# Fitting a nanobody to a TonB C-terminal domain

An arginine projects from a β-strand of the TonB C-terminal domain-containing protein of Chromobacterium, placing a positive charge beside a small nonpolar patch. The nanobody studied here is modelled against this mixed surface and a neighbouring helix.

Target sequence: MPAGSGKTGAGAEGDRGALYAPAYLENPQPSYPERSRQQGEEGVVLLKVRVGVNGRALAVELARSSGFRRLDQSALETVSRWRFAPAVRNGSAIESTLTVPIRFQAGG

Starting nanobody: QGQLVESGGGLVQPGGSLRLSCADAGSYLIIYPMGWYRQAPGKERELVARIFAGGSTDYADFVKGRFTISRDNAKSTLYLQMNSLKPEDTAMYYCAKVVFDDDDREYTYWGQGTRVTVSA

In silico complex, binder last:
């Protein structure tokens, strides 16, 4: 099986952005605040996360509110404790930023 | 941008304790890196401790477990618990936060400082 006739694709997976989804990271979803669930508050929180070379969050800020402070705060607190696969450039981990959406839907 | 306001400094005897507080009035849904720095007369400002959004902390070597940094995100307040204080801990203590703009440029904002004096 030829590895390809040219140099194309040789470093195709050398660089990547930070990731939070892989299961091995064991990132829990934010808890649905009890009062929010009882009152039917729902929405999406967008968070801007700066990820360090060690895969930990250096900073987390609210990029877009769900419209409900309790939902926003739950997302912010939980995602700040997540583990990330750091971004990679030229084989080395680098600091990077990514957007994390968190959805709250009543019933689960 | 919010204003950082330090409090809790004062005069204390060697071996005593103080708890410094730093209120970040302009931040309520943002977790930035924050830290405490100190500056003694005639010396450069130096890191004491810092805390990142994920809870990781860094301490200067001279701290040797005597100080503990913590943050209450609900109150937007940073703390420094200082135990076993020594005369060499005498300094102006400053709170700092690191903010990133839309181009991911890093900016540090400083409070006005709170004075800590450790003397017999």
């Amino acid at each position: 099986m030829p590895a390809g006739s040219g140099k194309t694709g040789a470093g195709a997976e050398g660089d990547r952005g930070a990731l939070y989804a892989p299961a091995y990271l064991e990132n829990p979803q934010p808890s649905y605040p009890e009062r929010s669930r009882q009152q039917g508050e729902e929405g999406v929180v967008l968070l801007k996360v700066r990820v360090g070379v060690n895969g930990r969050a250096l900073a987390v800020e609210l990029a877009r509110s769900s419209g409900f402070r309790r939902l926003d705060q739950s997302a912010l607190e939980t995602v700040s404790r997540w583990r990330f696969a750091p971004a990679v450039r030229n084989g080395s981990a680098i600091e990077s930023t990514l957007t994390v959406p968190i959805r709250f839907q009543a019933g689960g | 941008q919010g204003q950082l306001v330090e409090s809790g400094g004062g005069l204390v005897q060697p071996g005593g304790s103080l708890r410094l507080s730093c209120a970040d009035a302009g931040s309520y849904l943002i977790i930035y890196p924050m830290g405490w720095y100190r500056q003694a007369p005639g010396k450069e400002r130096e890191l004491v401790a810092r805390i990142f959004a994920g809870g990781s902390t860094d301490y200067a070597d001279f701290v040797k477990g005597r100080f503990t940094i913590s943050r209450d995100n609900a109150k937007s307040t940073l703390y420094l618990q200082m135990n076993s204080l020594k005369p060499e801990d005498t300094a102006m203590y400053y709170c700092a936060k690191v903010v990133f703009d839309d181009d991911d440029r890093e900016y540090t904002y400083w409070g006005q400082g709170t004075r800590v004096t450790v003397s017999a």

All structures are computed, and each change in binding reflects a prediction model's assessment of the interface, not a measurement. Residues are numbered sequentially along each chain, without an antibody numbering scheme.

At the start, the binder's CDR1 and CDR2 loops lie along target residues Arg56 to Leu62, while CDR3 meets the arginine, Arg50. Each design is made from the current lead, initially the starting nanobody, and compared with it.

## 1. F100E

F100E is predicted to bind much more weakly. The binder's Phe100 rests against target Arg50 and Ala59, and the variant cannot be placed reliably. Glutamate might seem a natural partner for arginine, but any attraction apparently fails to replace the ring's packing.

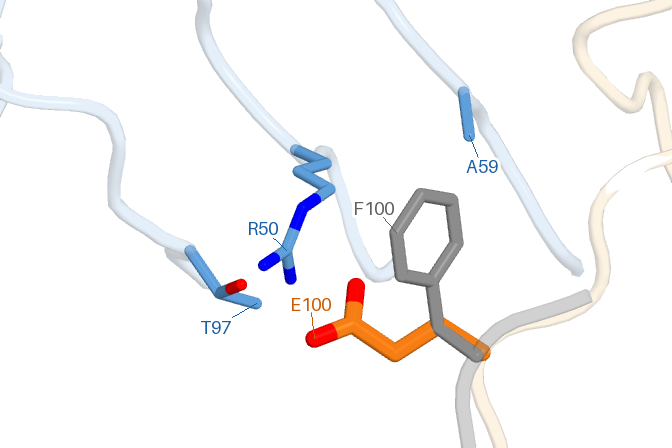
F100E laid onto the lead's pose, with the old side chain gray, the new one orange, and target Arg50, Ala59 and Thr97 blue. Throughout, dashed lines are the polar contacts of just the one model drawn; the discussion ignores those that don't recur across predictions.

## 2. A53V + G54E

A53V + G54E is a poorer predicted binder, with an uncertain pose. In the lead's CDR2, Ala53 touches target Ala57 and Ala59 and shares a backbone hydrogen bond with Leu58, while the binder's Gly54 bonds to target Arg56 and Ala57. Such a close approach may leave little room for larger side chains.

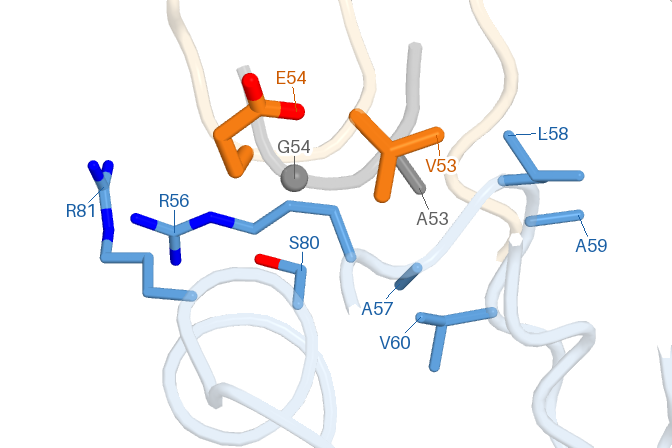
A53V + G54E beside target Arg56 to Val60, Ser80 and Arg81.

## 3. P33W + D102Q

With P33W + D102Q, predicted affinity is far lower. Pro33 in CDR1 sits against target Leu58 and Ala59, whereas Asp102 in CDR3 only grazes Lys48. Crowding by tryptophan is the likelier cause, although no dependable structure supports this.

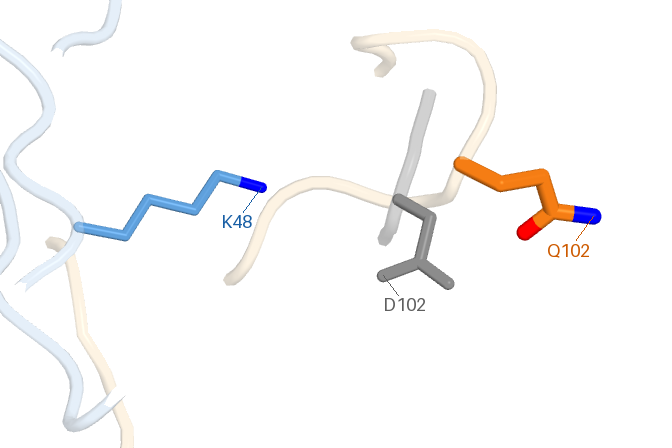
D102Q laid onto the lead's pose near target Lys48.

## 4. A53W + F100Y

By the model, A53W + F100Y is much less likely to bind. The original residues both contact target Ala59, and both replacements are larger. The new arrangement is unresolved, but an indole ring would probably struggle to fit where alanine's methyl group sits.

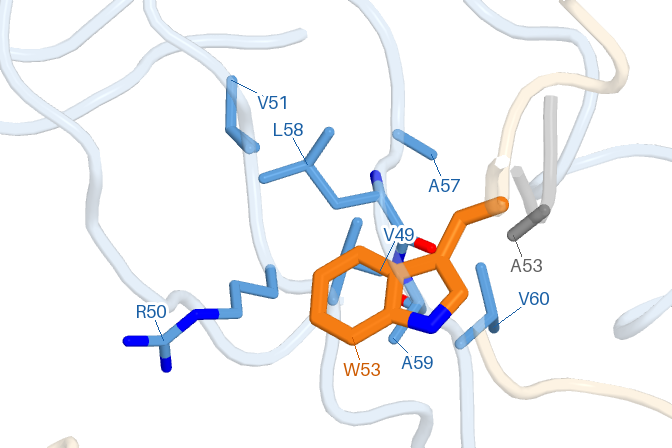
A53W laid onto the lead's pose near target Arg50 and Ala57 to Val60.

## 5. F52Q + D101Y

F52Q + D101Y gives a much poorer predicted binder, which the model cannot dock convincingly. Glutamine removes the CDR2 ring that lies on target Leu58, and tyrosine removes a CDR3 negative charge at the fringe of target Lys48. Either change could contribute.

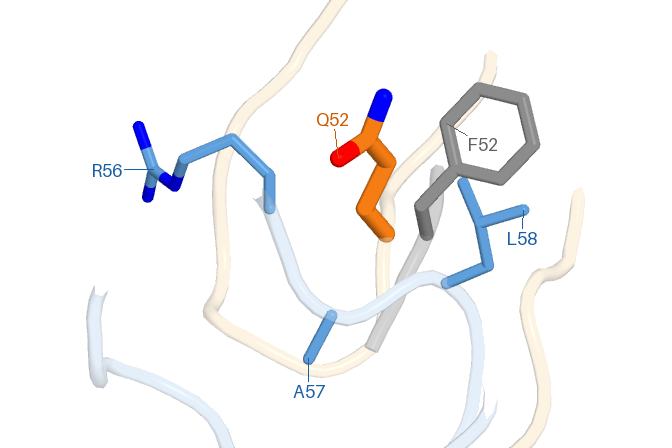
F52Q beside target Arg56, Ala57 and Leu58.

## 6. A53L + D104W

Predicted affinity falls sharply with A53L + D104W, and no clear binding mode emerges. The binder's Asp104 forms salt bridges with target Lys48 and Arg50, which tryptophan cannot do. Leucine also adds bulk where CDR2 meets the target backbone.

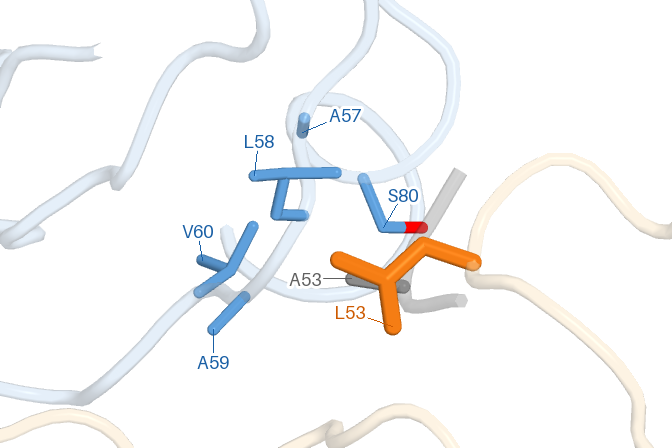
A53L beside target Ala57 to Val60 and Ser80.

## 7. A53V + F100Y

A53V + F100Y is predicted to bind far more weakly, with no trustworthy pose. Valine adds branching beside target Ala57 and Ala59, and tyrosine adds a hydroxyl to the ring that meets target Arg50. The drop exceeds that of design 2, which shares A53V, hinting that tyrosine carries its own cost.

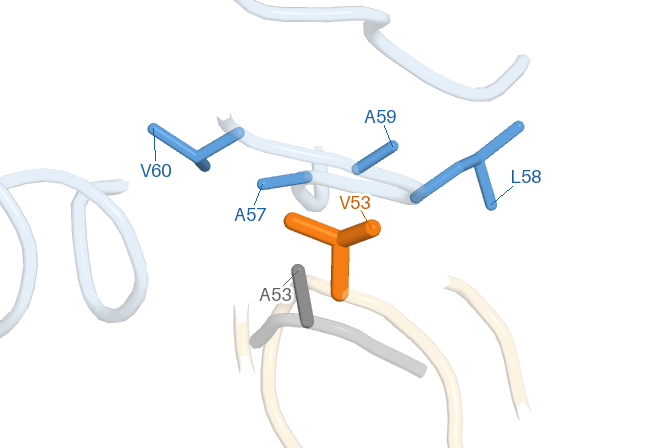
A53V laid onto the lead's pose beside target Ala57 to Val60.

## 8. A53L + S56N

The model finds A53L + S56N much less likely to bind and leaves its placement uncertain. The binder's Ser56 only brushes target Arg56, so suspicion falls mainly on leucine, which may push CDR2 away from its backbone bond with target Leu58.

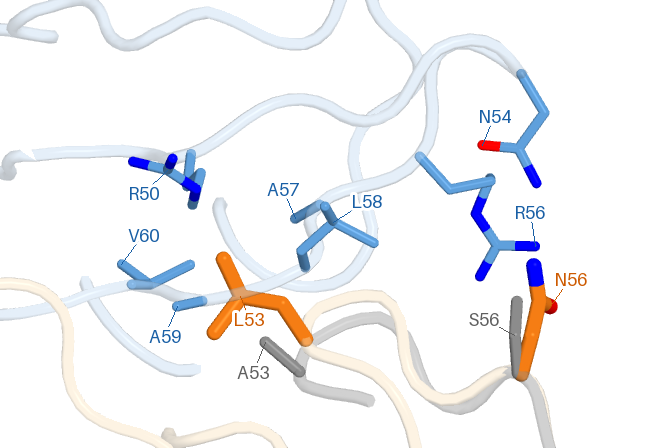
A53L + S56N laid onto the lead's pose near target Asn54 and Arg56 to Val60.

## 9. A53V + D101E

A53V + D101E has lower predicted affinity and no settled pose. D101E preserves the charge of a residue that scarcely reaches target Lys48. Crowding of target Ala57 and Ala59 by valine is therefore the more plausible explanation.

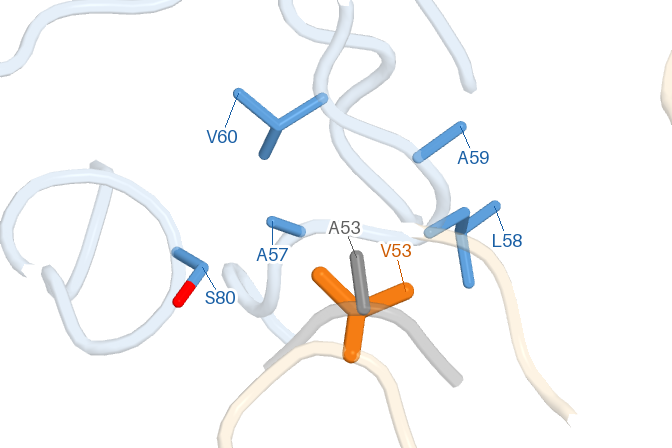
A53V beside target Ala57 to Val60 and Ser80.

## 10. F52D + F100R

F52D + F100R is predicted to bind more tightly and becomes the current lead. The binder's Asp52 keeps the contact with target Leu58. Its Arg100 gives up target Ala59 but still lies against Arg50 and forms a new salt bridge with Glu95. Elsewhere, the bridge from binder Asp104 to target Lys48 disappears.

Arginines can stack despite their like charges, especially with a carboxylate nearby. Reaching Glu95 may thus outweigh the repulsion, although the two mutations are not tested separately.

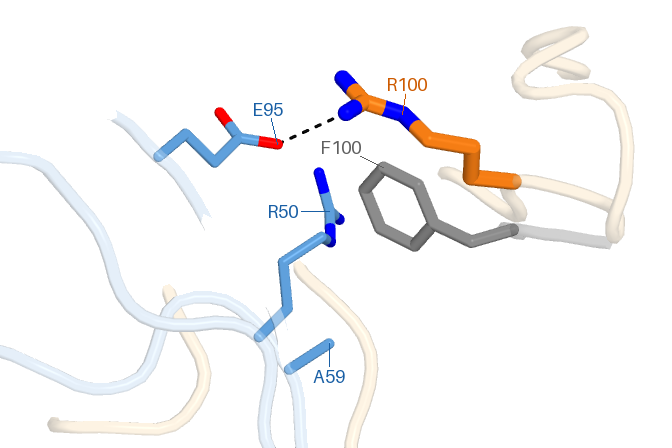
F100R beside target Arg50, Ala59 and Glu95.

## 11. I30S + Y32T

I30S + Y32T is a better predicted binder, and both CDR1 mutations are carried forward. Ser30 touches target Glu61 as isoleucine did. Thr32, like the tyrosine before it, is marginal to the interface, skimming target Leu58 and now Ala59. These nearly unchanged contacts do not explain the gain.

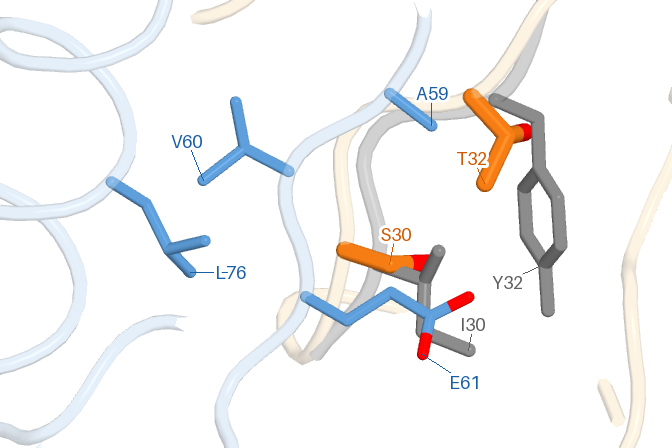
I30S + Y32T near target Ala59, Val60, Glu61 and Leu76.

## 12. L29F + E106Y

For L29F + E106Y, predicted affinity is much lower and the complex is poorly defined. In the current lead, Leu29 makes a backbone hydrogen bond with target Leu62, and Glu106 forms a salt bridge with target Arg50. Tyrosine cannot keep that charge pair, and a rigid ring at position 29 may disturb the backbone bond.

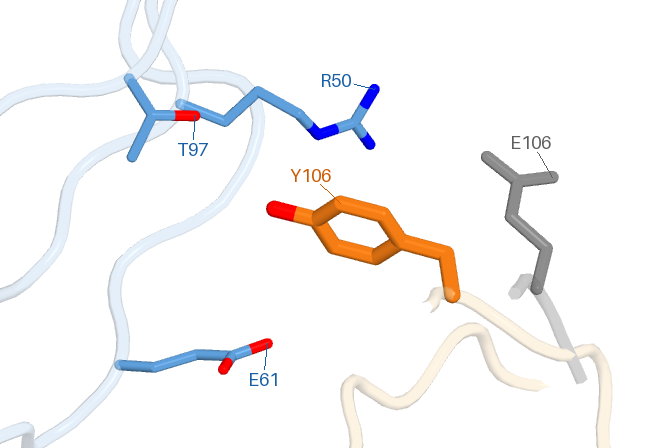
E106Y near target Arg50, Glu61 and Thr97.

## 13. A53D + S56M

A53D + S56M is far less likely to bind, by the model, and has no reliable pose. Aspartate brings charge and bulk to the snug contact with target Ala57 and Ala59. Methionine may also cost the hydrogen bond that the current lead's Ser56 makes to target Asn54.

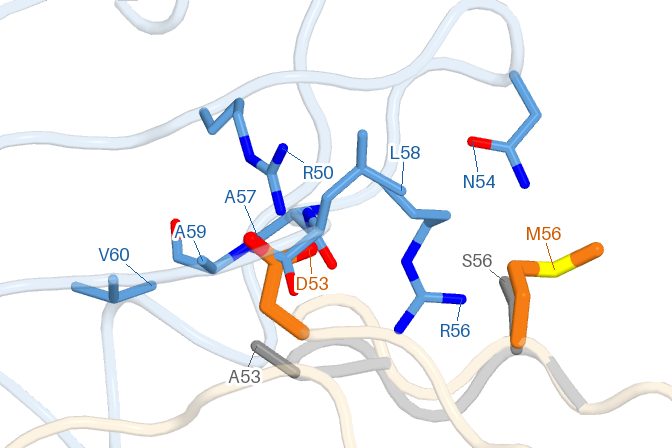
A53D + S56M laid onto the lead's pose near target Asn54 and Arg56 to Val60.

## 14. I31Y + T32Y

I31Y + T32Y leaves predicted affinity about the same, so the lead stays. Like isoleucine, the binder's Tyr31 bonds to the backbone of target Val60 and touches Leu76. It also reaches Ser80 and hydrogen-bonds to Glu77 on the target helix. Binder Tyr32 meets target Glu61, and binder Asp102 gains a salt bridge with Lys48. Additional contacts evidently need not improve a prediction.

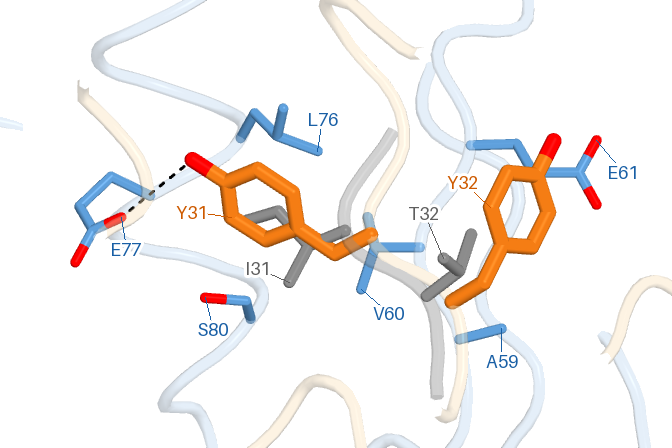
I31Y + T32Y near target Val60, Glu61, Leu76, Glu77 and Ser80.

## 15. Y28R + R100S

Y28R + R100S is predicted to bind more weakly. The binder's Tyr28 leans on target Arg69, whereas Arg28 finds no lasting partner, perhaps because the charges repel. Ser100 makes a backbone hydrogen bond to target Glu61 but loses Arg50 and Glu95. The returning salt bridge between binder Asp104 and target Lys48 apparently does not compensate.

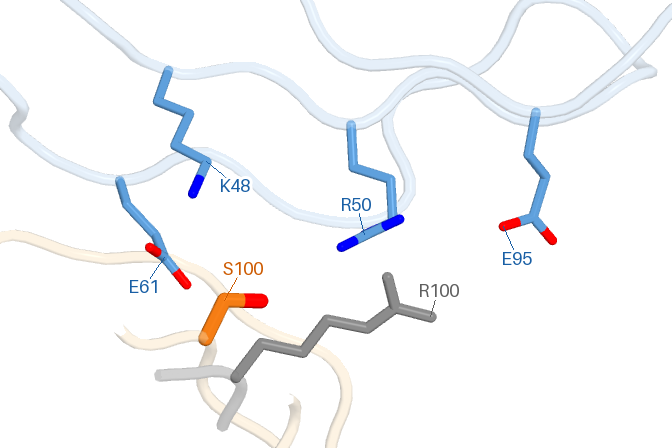
R100S near target Lys48, Arg50, Glu61 and Glu95.

## 16. I31T + S56G

A much poorer predicted binder results from I31T + S56G, and its position on the target is unclear. Threonine offers target Leu76 less nonpolar surface than isoleucine or tyrosine does. Glycine removes the serine that bonds to target Asn54 and may loosen CDR2.

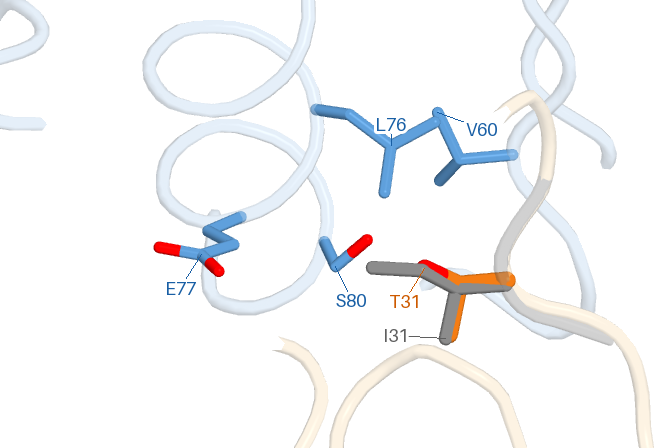
I31T near target Val60, Leu76, Glu77 and Ser80.

## 17. L29R

L29R raises predicted affinity and becomes the current lead. The binder's Arg29 retains the backbone hydrogen bond with target Leu62 and also nestles against that residue. No salt bridge appears, so the benefit may come from packing more than from charge.

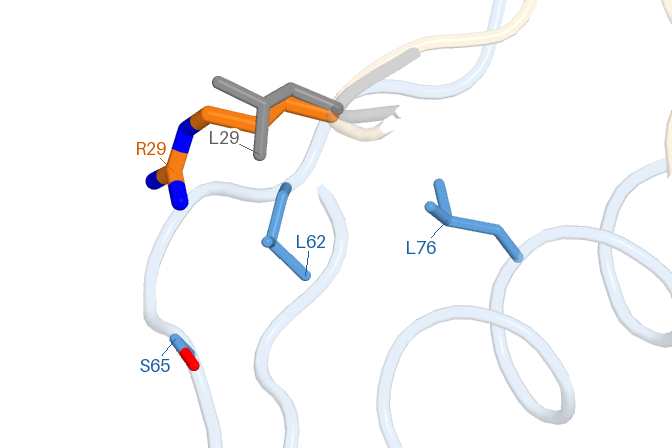
L29R near target Leu62, Ser65 and Leu76.

## 18. R29N

By the model, R29N is about as likely to bind as the lead, and arginine is retained. Asparagine preserves both the bond and the packing with target Leu62, while binder Tyr28 gains a backbone hydrogen bond to target Gln73. A positive charge at position 29 therefore seems unnecessary.

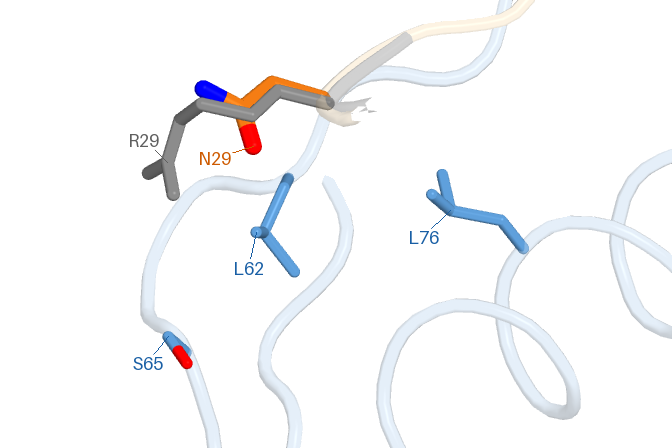
R29N near target Leu62, Ser65 and Leu76.

## 19. G54A + R100G

G54A + R100G is predicted to bind much more weakly. The binder's Ala54 keeps the backbone bond with target Ala57 but trades the hydrogen bond to Arg56 for simple contact. Gly100, like serine earlier, makes a backbone bond to target Glu61 and loses Arg50 and Glu95. These losses seem to outweigh new contacts from binder Ile31, Pro33 and Asp101 to target Glu77, Ala59 and Lys48, respectively.

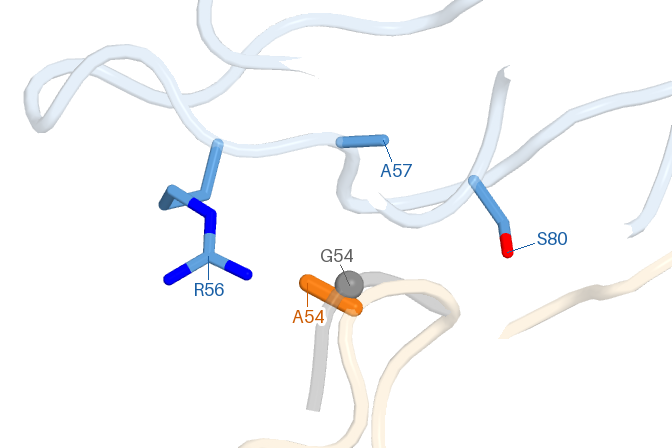
G54A near target Arg56, Ala57 and Ser80.

## What this target wants from a binder

The best overall is design 17, which carries L29R + I30S + Y32T + F52D + F100R. It is a far better predicted binder than the start, and its interface is modelled with confidence.

Final sequence: QGQLVESGGGLVQPGGSLRLSCADAGSYRSITPMGWYRQAPGKERELVARIDAGGSTDYADFVKGRFTISRDNAKSTLYLQMNSLKPEDTAMYYCAKVVRDDDDREYTYWGQGTRVTVSA

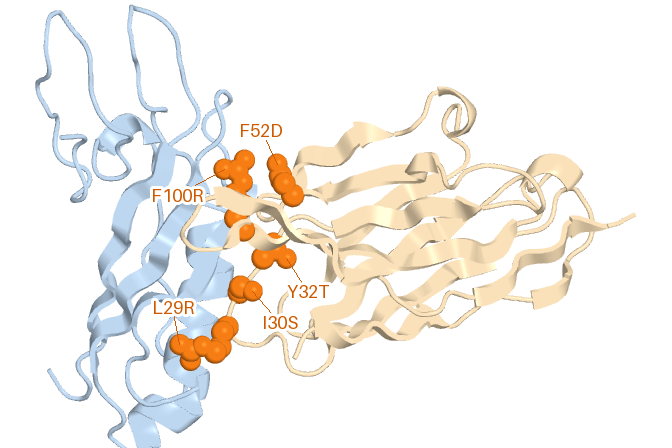
The final complex, with the target pale blue, the binder pale orange, and side chains that differ from the start as orange spheres.

The predictions favor a binder that grips the target's exposed backbone, with binder positions 29, 31, 53 and 54 hydrogen-bonding to target Leu62, Val60, Leu58 and Ala57, respectively. In CDR2 they favor keeping Ala53 and Gly54 small. Every design that enlarges either has lower predicted affinity, though each carries two mutations. Position 52 can meet target Leu58 without an aromatic ring.

In CDR1, the model prefers polar arginine or asparagine to leucine at position 29, and a substantial nonpolar surface, isoleucine or tyrosine, at position 31 against target Leu76. The best design also keeps Tyr28 on target Arg69 and Pro33 on target Leu58, with small polar residues at 30 and 32. In CDR3, the favored residue at position 100 is arginine, long enough to lie against target Arg50 and reach Glu95.

The predictions argue against an acidic or very small residue at binder position 100 and against added bulk at 33, 53 or 54. More tentatively, they discourage replacing the binder's Ser56, or swapping the CDR3 acids that pair with target Arg50 for aromatic residues.